The binder covers a patch of 6-carboxy-5,6,7,8-tetrahydropterin synthase from Acidobacteriota where strands and a loop rich in histidine and glycine lie beside the end of a helix and a loop bearing a phenylalanine. It is a helical minibinder of 67 residues.

Target sequence: MKAYLTRRYRFSASHRLHCAGMSAEENRAVYGKCNNPHGHGHNYFVEVTVAGQVDAKTGMVCNLADLDAFVNEKIVKRFDFENLNTLPEFAARVPTTENLCVEIYEILQREFHHAEIEKVRMEETMLNAFEYAGGREPRH

Starting binder sequence: SYNMTKEELKQIFKNFISQYIGESKEDAKEALEGPEAIMVDAYLEKAEEIDPELAKEFRAEIEAVKQ

Computed backbone of the complex, before any changes:
Amino acid sequence: MKAYLTRRYRFSASHRLHCAGMSAEENRAVYGKCNNPHGHGHNYFVEVTVAGQVDAKTGMVCNLADLDAFVNEKIVKRFDFENLNTLPEFAARVPTTENLCVEIYEILQREFHHAEIEKVRMEETMLNAFEYAGGREPRH
Amino acid sequence: SYNMTKEELKQIFKNFISQYIGESKEDAKEALEGPEAIMVDAYLEKAEEIDPELAKEFRAEIEAVKQ
């Protein structure tokens, strides 16, 4: 029987919403205060949902320590205290929370092999969440 | 959480705060108390976890650019 495990993580990063293909005036019109040249910070909360068979011996979908070690080393360490605009992942893409969510999912999908990645859900504020499941409908 | 060293945090903070050294005190204050306040809080919290004396140093540097 397939079951689902969700773990939560956090990191703090700054970004500026700026598109190199637009003029300074266009950028201010589209992004408003988010175009501030010094950038602005967020506390990001990241929920990673993995799926798999419950192991008959351990009773777990996957080893939590393996998931936590991977996310902390490959996700949290990568983005924590960074200006997202300076990272290679965002050289050609605006570092929106949506694009960051997609990038985190893709890192997990490519490199975490102990369970199926069901979805990544991110919260930037208490009012908004962004969710990505690899282009398919999220299961529960 | 992951193991950030004291030296790594100091370097990252130095890069962060250096962008305000040439700014007016009013502009630095506006940025650090507004859109970047979350990052200021994050730096101070992480520094306190690693070494309370480091947090004291960071706070002094933040205040120096805002006066």

At the outset, binder residues Met4, Ile12, Met39, Ala42, Tyr43 and Lys46 gather around the target's Phe81, while binder Pro35, Glu36 and Ile38 lie along the target from Gly39 to His42. Every structure and every verdict on binding here comes from computation, not from experiment. Each mutant is compared with the parent sequence, meaning the best design up to that point.

## Positions 1 and 36

What happens when the binder takes Ser1 to Gln and Glu36 to Ser?

Result: The pair is predicted to be neutral, and the parent sequence stays. Either residue at position 1 only grazes target Asn72. Ser36 gives up the glutamate's contacts with target Gly39 and His40, and contacts with target Val76 and His38 lapse elsewhere. The contacts do not explain why these losses are tolerated.

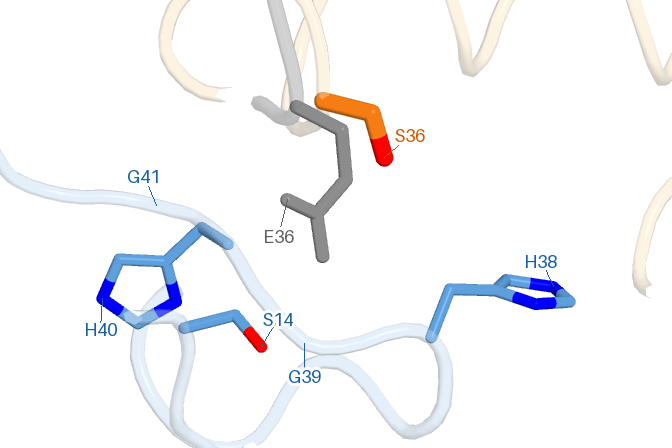
Glu36 to Ser near target Ser14 and His38 to Gly41, with the old side chain gray, the new one orange and target residues blue. Dashes in these pictures mark polar contacts in a single prediction; the text goes by what most predictions agree on, which may be fewer bonds.

## Positions 2 and 19

How does the binder fare with Tyr2 to Arg and Gln19 to Arg?

Result: Predicted binding is about the same, so neither replacement is kept. Tyr2 rests against target Val76, Lys77 and Asp80 and hydrogen-bonds to the last, whereas Arg2 finds no lasting partner. New hydrogen bonds may compensate, from binder Arg19 and Tyr43 to the backbones of target His38 and Phe81, respectively.

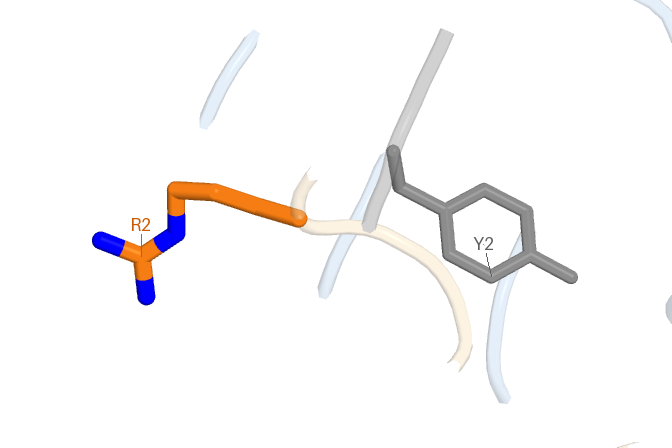
Tyr2 to Arg, with the old binder overlaid on the new pose and no target residue near enough to draw.

## Position 2

What does Tyr2 to Gln do on its own?

Result: The predicted effect is neutral, and the parent sequence stands. The tyrosine's contacts disappear, as does that of binder Glu23 with target His38, while binder Glu45 gains a salt bridge to target Arg10. The tyrosine seems to contribute less than its contacts suggest.

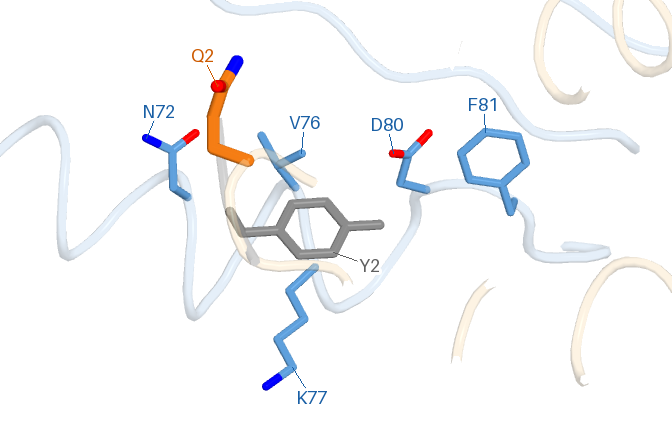
Tyr2 to Gln beside target Asn72, Val76, Lys77, Asp80 and Phe81.

## Positions 39 and 42

What follows from Met39 to Leu with Ala42 to Ile, both in the binder's third helix?

Result: This mutant is a far poorer predicted binder and is set aside. In the parent sequence, Met39 reaches target Ser12, Ala13, Gly41 and Phe81, and Ala42 sits against Phe81. The mutant cannot be placed reliably on the target. Branched side chains may fit this space badly, but neither replacement can be blamed alone.

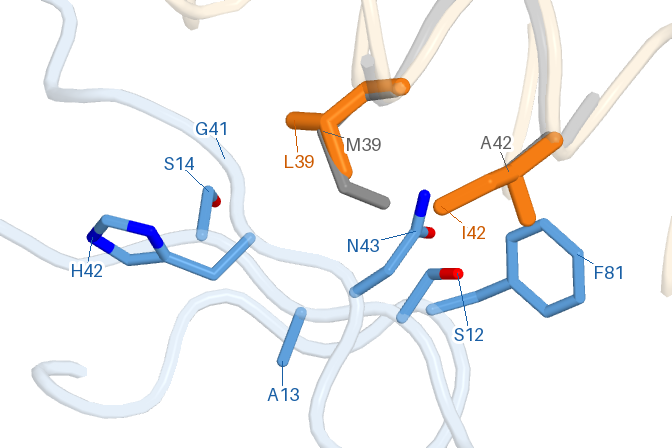
Met39 to Leu and Ala42 to Ile, overlaid on the earlier pose, near target Ser12 to Ser14, Gly41 to Asn43 and Phe81.

## Position 12

What is the effect of Ile12 to Lys in the binder's first helix?

Result: It is predicted to strengthen binding greatly, and this mutant becomes the parent sequence. Isoleucine simply leans on target Phe81. Lysine keeps that contact and adds a hydrogen bond to the backbone of target Asp80 and a salt bridge to target Glu82. It probably suits the site because its hydrocarbon stem can cover the ring while its charged tip reaches nearby oxygens. Binder Glu8 also gains a salt bridge to target Lys77, and binder Leu9 now meets Phe81.

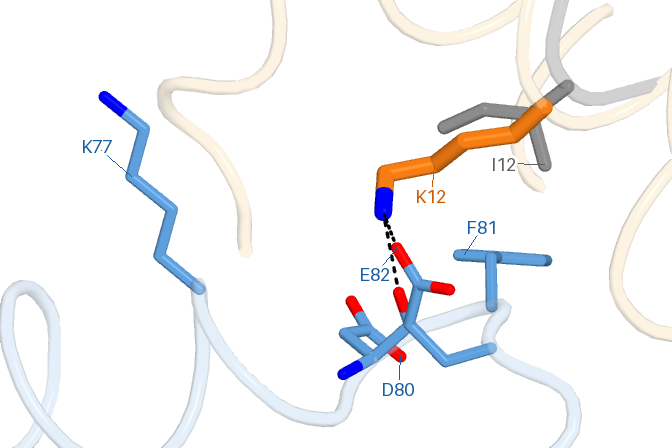
Ile12 to Lys with target Lys77, Asp80, Phe81 and Glu82.

## Positions 8 and 43

How do Glu8 to Tyr and Tyr43 to Trp affect the binder?

Result: The combination is computed to be unfavorable and is dropped. Tyr8 loses the salt bridge to target Lys77 and forms nothing stable in its place, while Trp43 still lies against target Phe81. The cost could come from the missing charge pair, the bulkier ring or both.

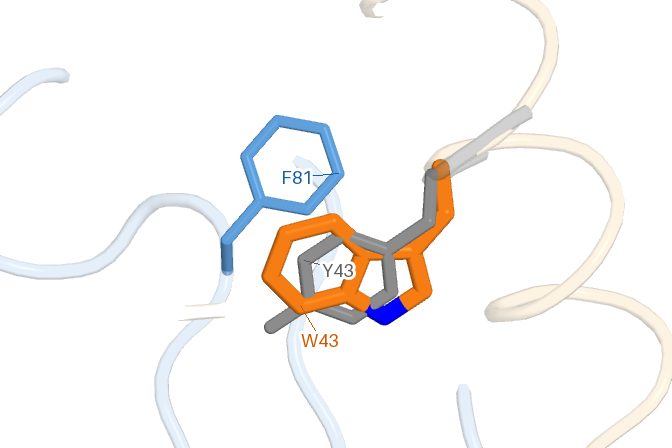
Tyr43 to Trp next to target Phe81.

## Position 39

What if the binder's only replacement is Met39 to Asp?

Result: The predicted effect is strongly negative, so methionine stays. It spans target Ser12, Ala13, Ser14, Gly41 and Phe81, whereas aspartate merely skims the strands. Binder Pro35 loses its contact with target His40 and its backbone hydrogen bond to Gly41, and the salt bridge from binder Glu8 goes too. A short, charged side chain probably leaves the space unfilled and is costly to shield from water.

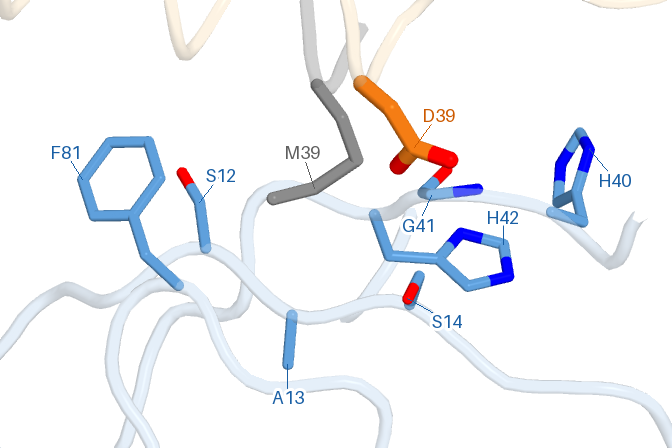
Met39 to Asp among target Ser12 to Ser14, His40 to His42 and Phe81.

## Positions 36 and 43

What comes of pairing Glu36 to Lys with Tyr43 to Asp in the binder?

Result: The pair is predicted to be highly deleterious and is not kept. In the parent sequence, Glu36 touches target Gly39 and His40 and hydrogen-bonds to the backbone of Gly41, while binder Tyr43 meets target Phe81. No dependable arrangement emerges for the mutant. Trading a ring for a charge beside Phe81 is a plausible cause, as is the charge reversal at position 36.

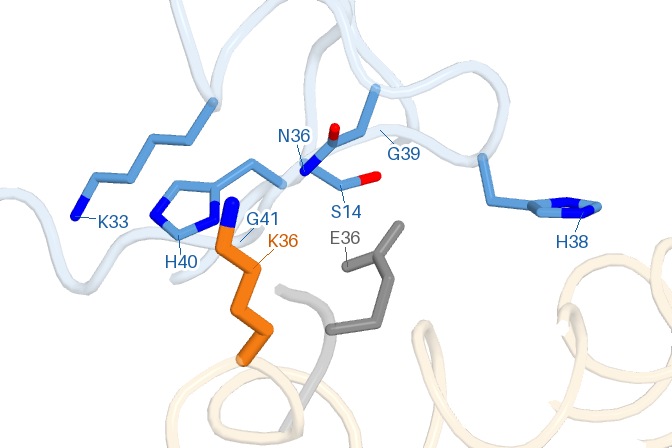
Glu36 to Lys, overlaid on the earlier pose, near target Ser14, Lys33, Asn36 and His38 to Gly41.

## Position 9

How does the binder respond to Leu9 to Met?

Result: The replacement is predicted to be neutral, leaving the parent sequence in place. Both side chains touch target Phe81, as might be expected of hydrophobic residues of similar size. A hydrogen bond appears between binder Tyr2 and target Asp80 without evident benefit.

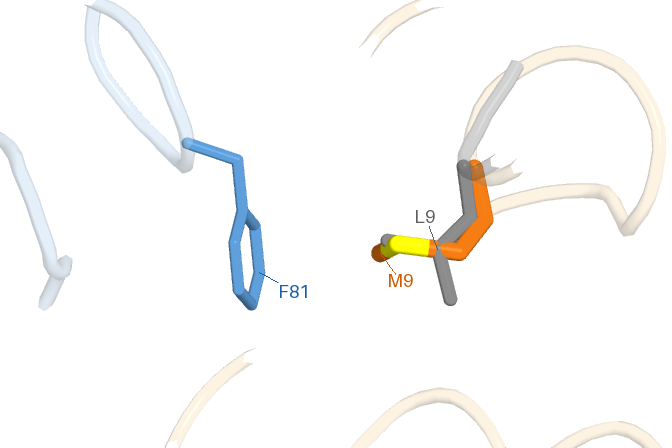
Leu9 to Met beside target Phe81.

## Positions 23 and 43

What do Glu23 to Leu and Tyr43 to Phe do to the binder?

Result: This mutant is a better predicted binder and becomes the parent sequence. Leu23, in a loop, settles against target His38, which glutamate only brushes, and Phe43 keeps the contact with target Phe81 without the hydroxyl. Binder Lys12 and Tyr20 gain hydrogen bonds to the backbones of target Lys77 and His38, respectively, and binder Gln19 gains one to target Asn83. Nonpolar contact with the two target rings may help, though the replacements cannot be credited separately.

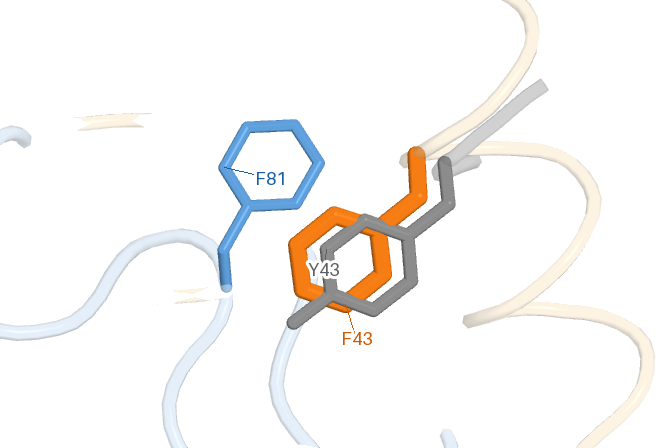
Tyr43 to Phe next to target Phe81.

## Positions 8 and 35

Where do Glu8 to Arg and Pro35 to Ala leave the binder?

Result: Computed binding is essentially unchanged, and neither is carried forward. In place of the salt bridge, Arg8 lies along target Lys77 and hydrogen-bonds to its backbone, while binder Lys12 loses its own bond there. Ala35 preserves the contact with target His40 and the hydrogen bond to target Gly41, which joins two backbones and so needs no proline ring.

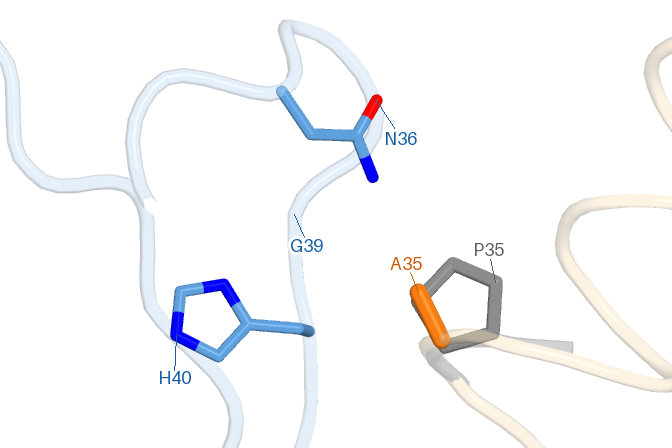
Pro35 to Ala with target Asn36, Gly39 and His40.

## Positions 36 and 43 again

What happens with Glu36 to Arg and Phe43 to Leu in the binder?

Result: They are predicted to weaken binding and are discarded. Glu36 hydrogen-bonds to target Ser14 and Gly41 and touches Gly39 and His40, but Arg36 holds no stable contact, and binder Pro35 also lets go of His40 and Gly41. Leu43 still reaches target Phe81. As with lysine, a positive charge may be unwelcome at position 36, although both mutants also alter position 43.

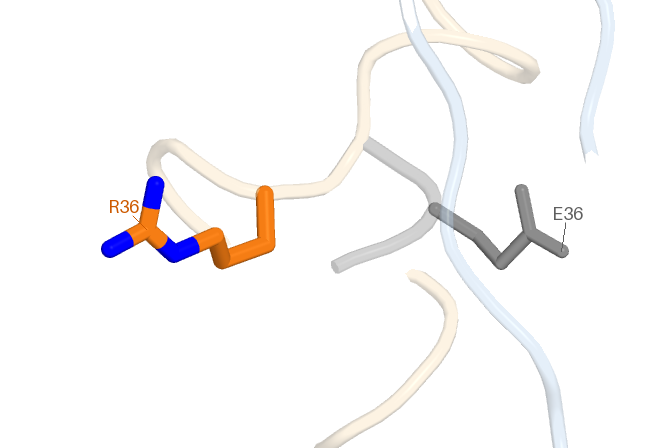
Glu36 to Arg, with the old binder overlaid on the new pose and no target residue within drawing range.

## Positions 39 and 42 again

How does a binder carrying Met39 to Leu and Ala42 to Gly compare?

Result: The predicted effect is negative, and the parent sequence is retained. Leu39 keeps target Ser12, Ala13 and Ser14 but misses Gly41 and Phe81, and binder Gly42 scarcely reaches Phe81. Binder Tyr20 and Glu36 also lose hydrogen bonds to the target backbone. Leucine's shorter reach may be responsible, or glycine's missing methyl group and its tendency to loosen helices.

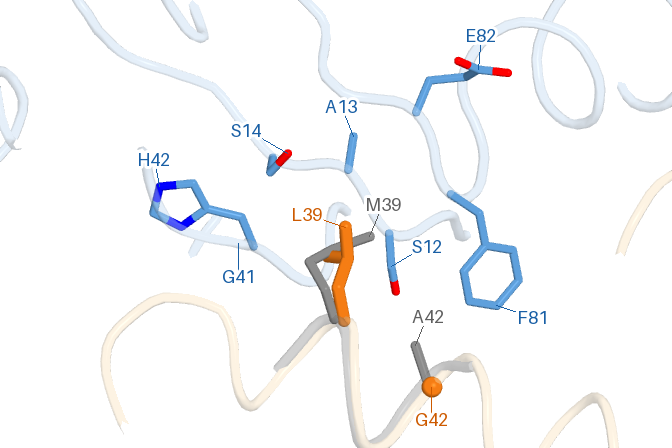
Met39 to Leu and Ala42 to Gly near target Ser12 to Ser14, Gly41, His42, Phe81 and Glu82.

## Positions 31 and 39

What about Ala31 to Leu, in the binder's second helix, together with Met39 to Ile?

Result: The mutant is a poorer predicted binder and is not adopted. Leu31 makes fuller contact with target His38, but binder Ile39 loses target Ser14 and Phe81, and the same hydrogen bonds from binder Tyr20 and Glu36 vanish. This again suggests that long, unbranched methionine bridges the strands and Phe81 best, though isoleucine is not tested alone.

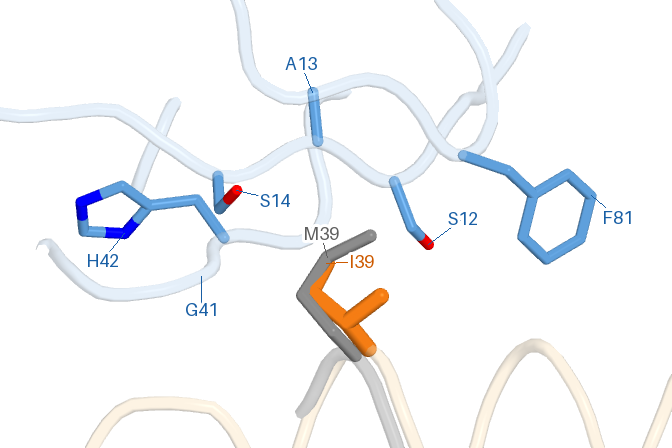
Met39 to Ile among target Ser12 to Ser14, Gly41, His42 and Phe81.

## Position 2 again

What is the effect of Tyr2 to Ser in the binder?

Result: It is computed to be neutral, and tyrosine remains. Serine gives up the ring's contacts with target Asn72 and Lys77. As with arginine and glutamine, the loss has little apparent cost, perhaps because this end of the chain is flexible.

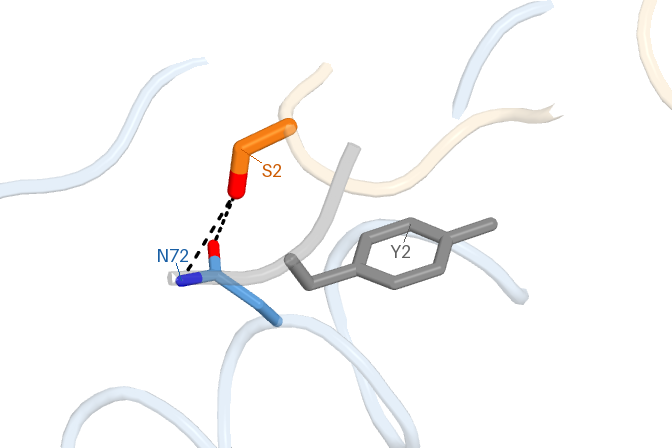
Tyr2 to Ser near target Asn72, with the old binder overlaid on the new pose.

## Positions 9 and 36

How does the binder fare with Leu9 to Phe and Glu36 to Met?

Result: The pair is predicted to be beneficial, and both enter the parent sequence. Phe9 takes over leucine's contact with target Phe81. Met36 lies across target Ser14, Gly39 and His40 without glutamate's hydrogen bonds, and binder Tyr20 loses its bond to target His38. Added nonpolar contact may outweigh the lost bonds, but each replacement's share is unknown.

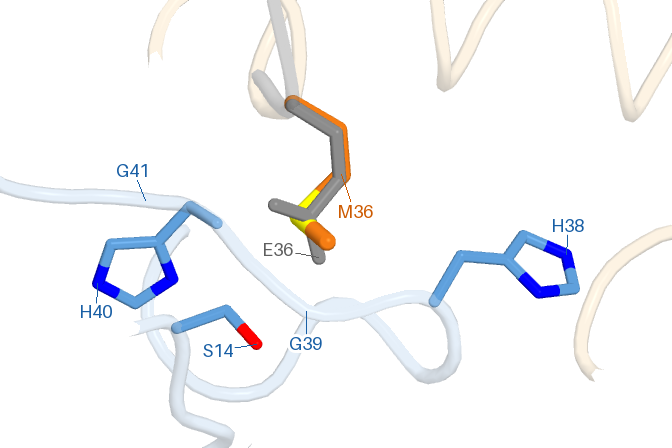
Glu36 to Met with target Ser14 and His38 to Gly41.

## Position 3

What does Asn3 to Met do in the binder's opening loop?

Result: The predicted effect is neutral, so asparagine stays. Asn3 makes backbone hydrogen bonds with target Glu73 and Lys77, which Met3 only brushes. Those bonds appear to add little, possibly because water can substitute for them.

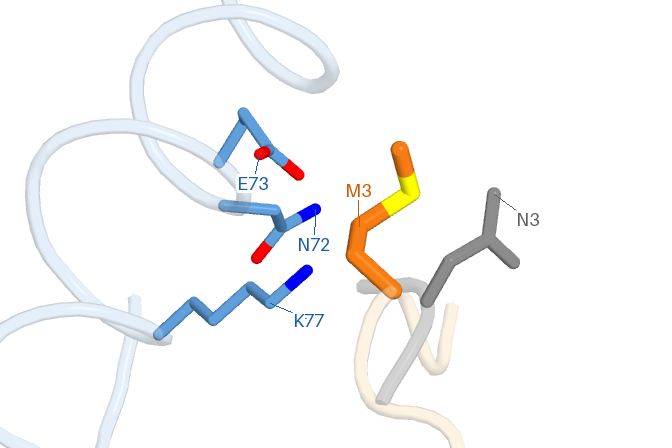
Asn3 to Met beside target Asn72, Glu73 and Lys77.

## Position 1

What follows from Ser1 to Pro in the binder?

Result: Predicted binding stays about level, and the parent sequence is unchanged. Both residues make only glancing contact with target Asn72, so there is probably little to gain or lose.

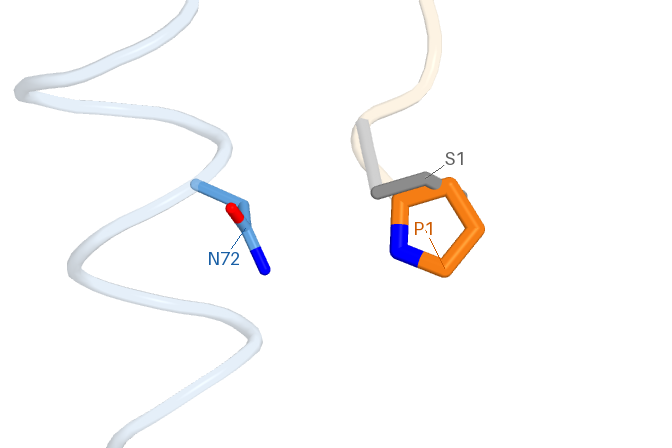
Ser1 to Pro near target Asn72.

## What the predictions favor

The best design overall carries Leu9 to Phe, Ile12 to Lys, Glu23 to Leu, Glu36 to Met and Tyr43 to Phe. It is a far better predicted binder than the start, and its interface is modelled with confidence.

Final binder sequence: SYNMTKEEFKQKFKNFISQYIGLSKEDAKEALEGPMAIMVDAFLEKAEEIDPELAKEFRAEIEAVKQ

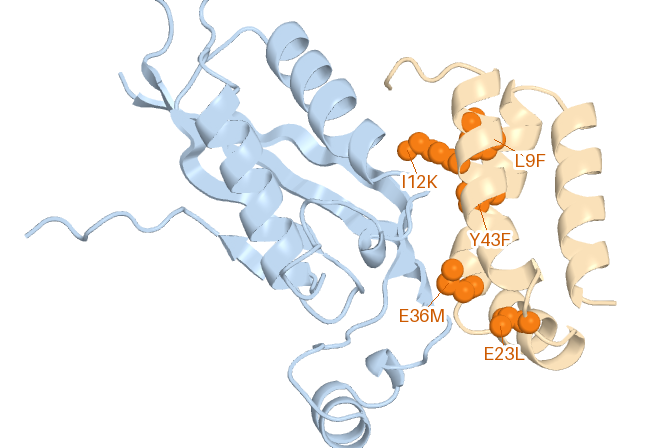
The whole final complex, with the target pale blue, the binder pale orange and side chains that differ from the start as orange spheres.

The predictions favor a largely nonpolar collar around target Phe81, including binder Phe9, Phe43 and a small Ala42. The clearest single gain is lysine at binder position 12, which covers that ring while engaging target Asp80 and Glu82. At binder position 39 they favor methionine, which links Phe81 to the target's strands. Along target His38 to Gly41, they favor nonpolar binder Leu23 and Met36, each supported only as part of a pair, and an intact backbone hydrogen bond from binder position 35. The binder's first three positions tolerate every replacement tried.

The clearest thing to avoid is aspartate at binder position 39. On the less direct evidence of paired replacements, the predictions also disfavor branched side chains at 39, isoleucine or glycine at 42, a positive charge at 36, and tryptophan, leucine or aspartate at 43.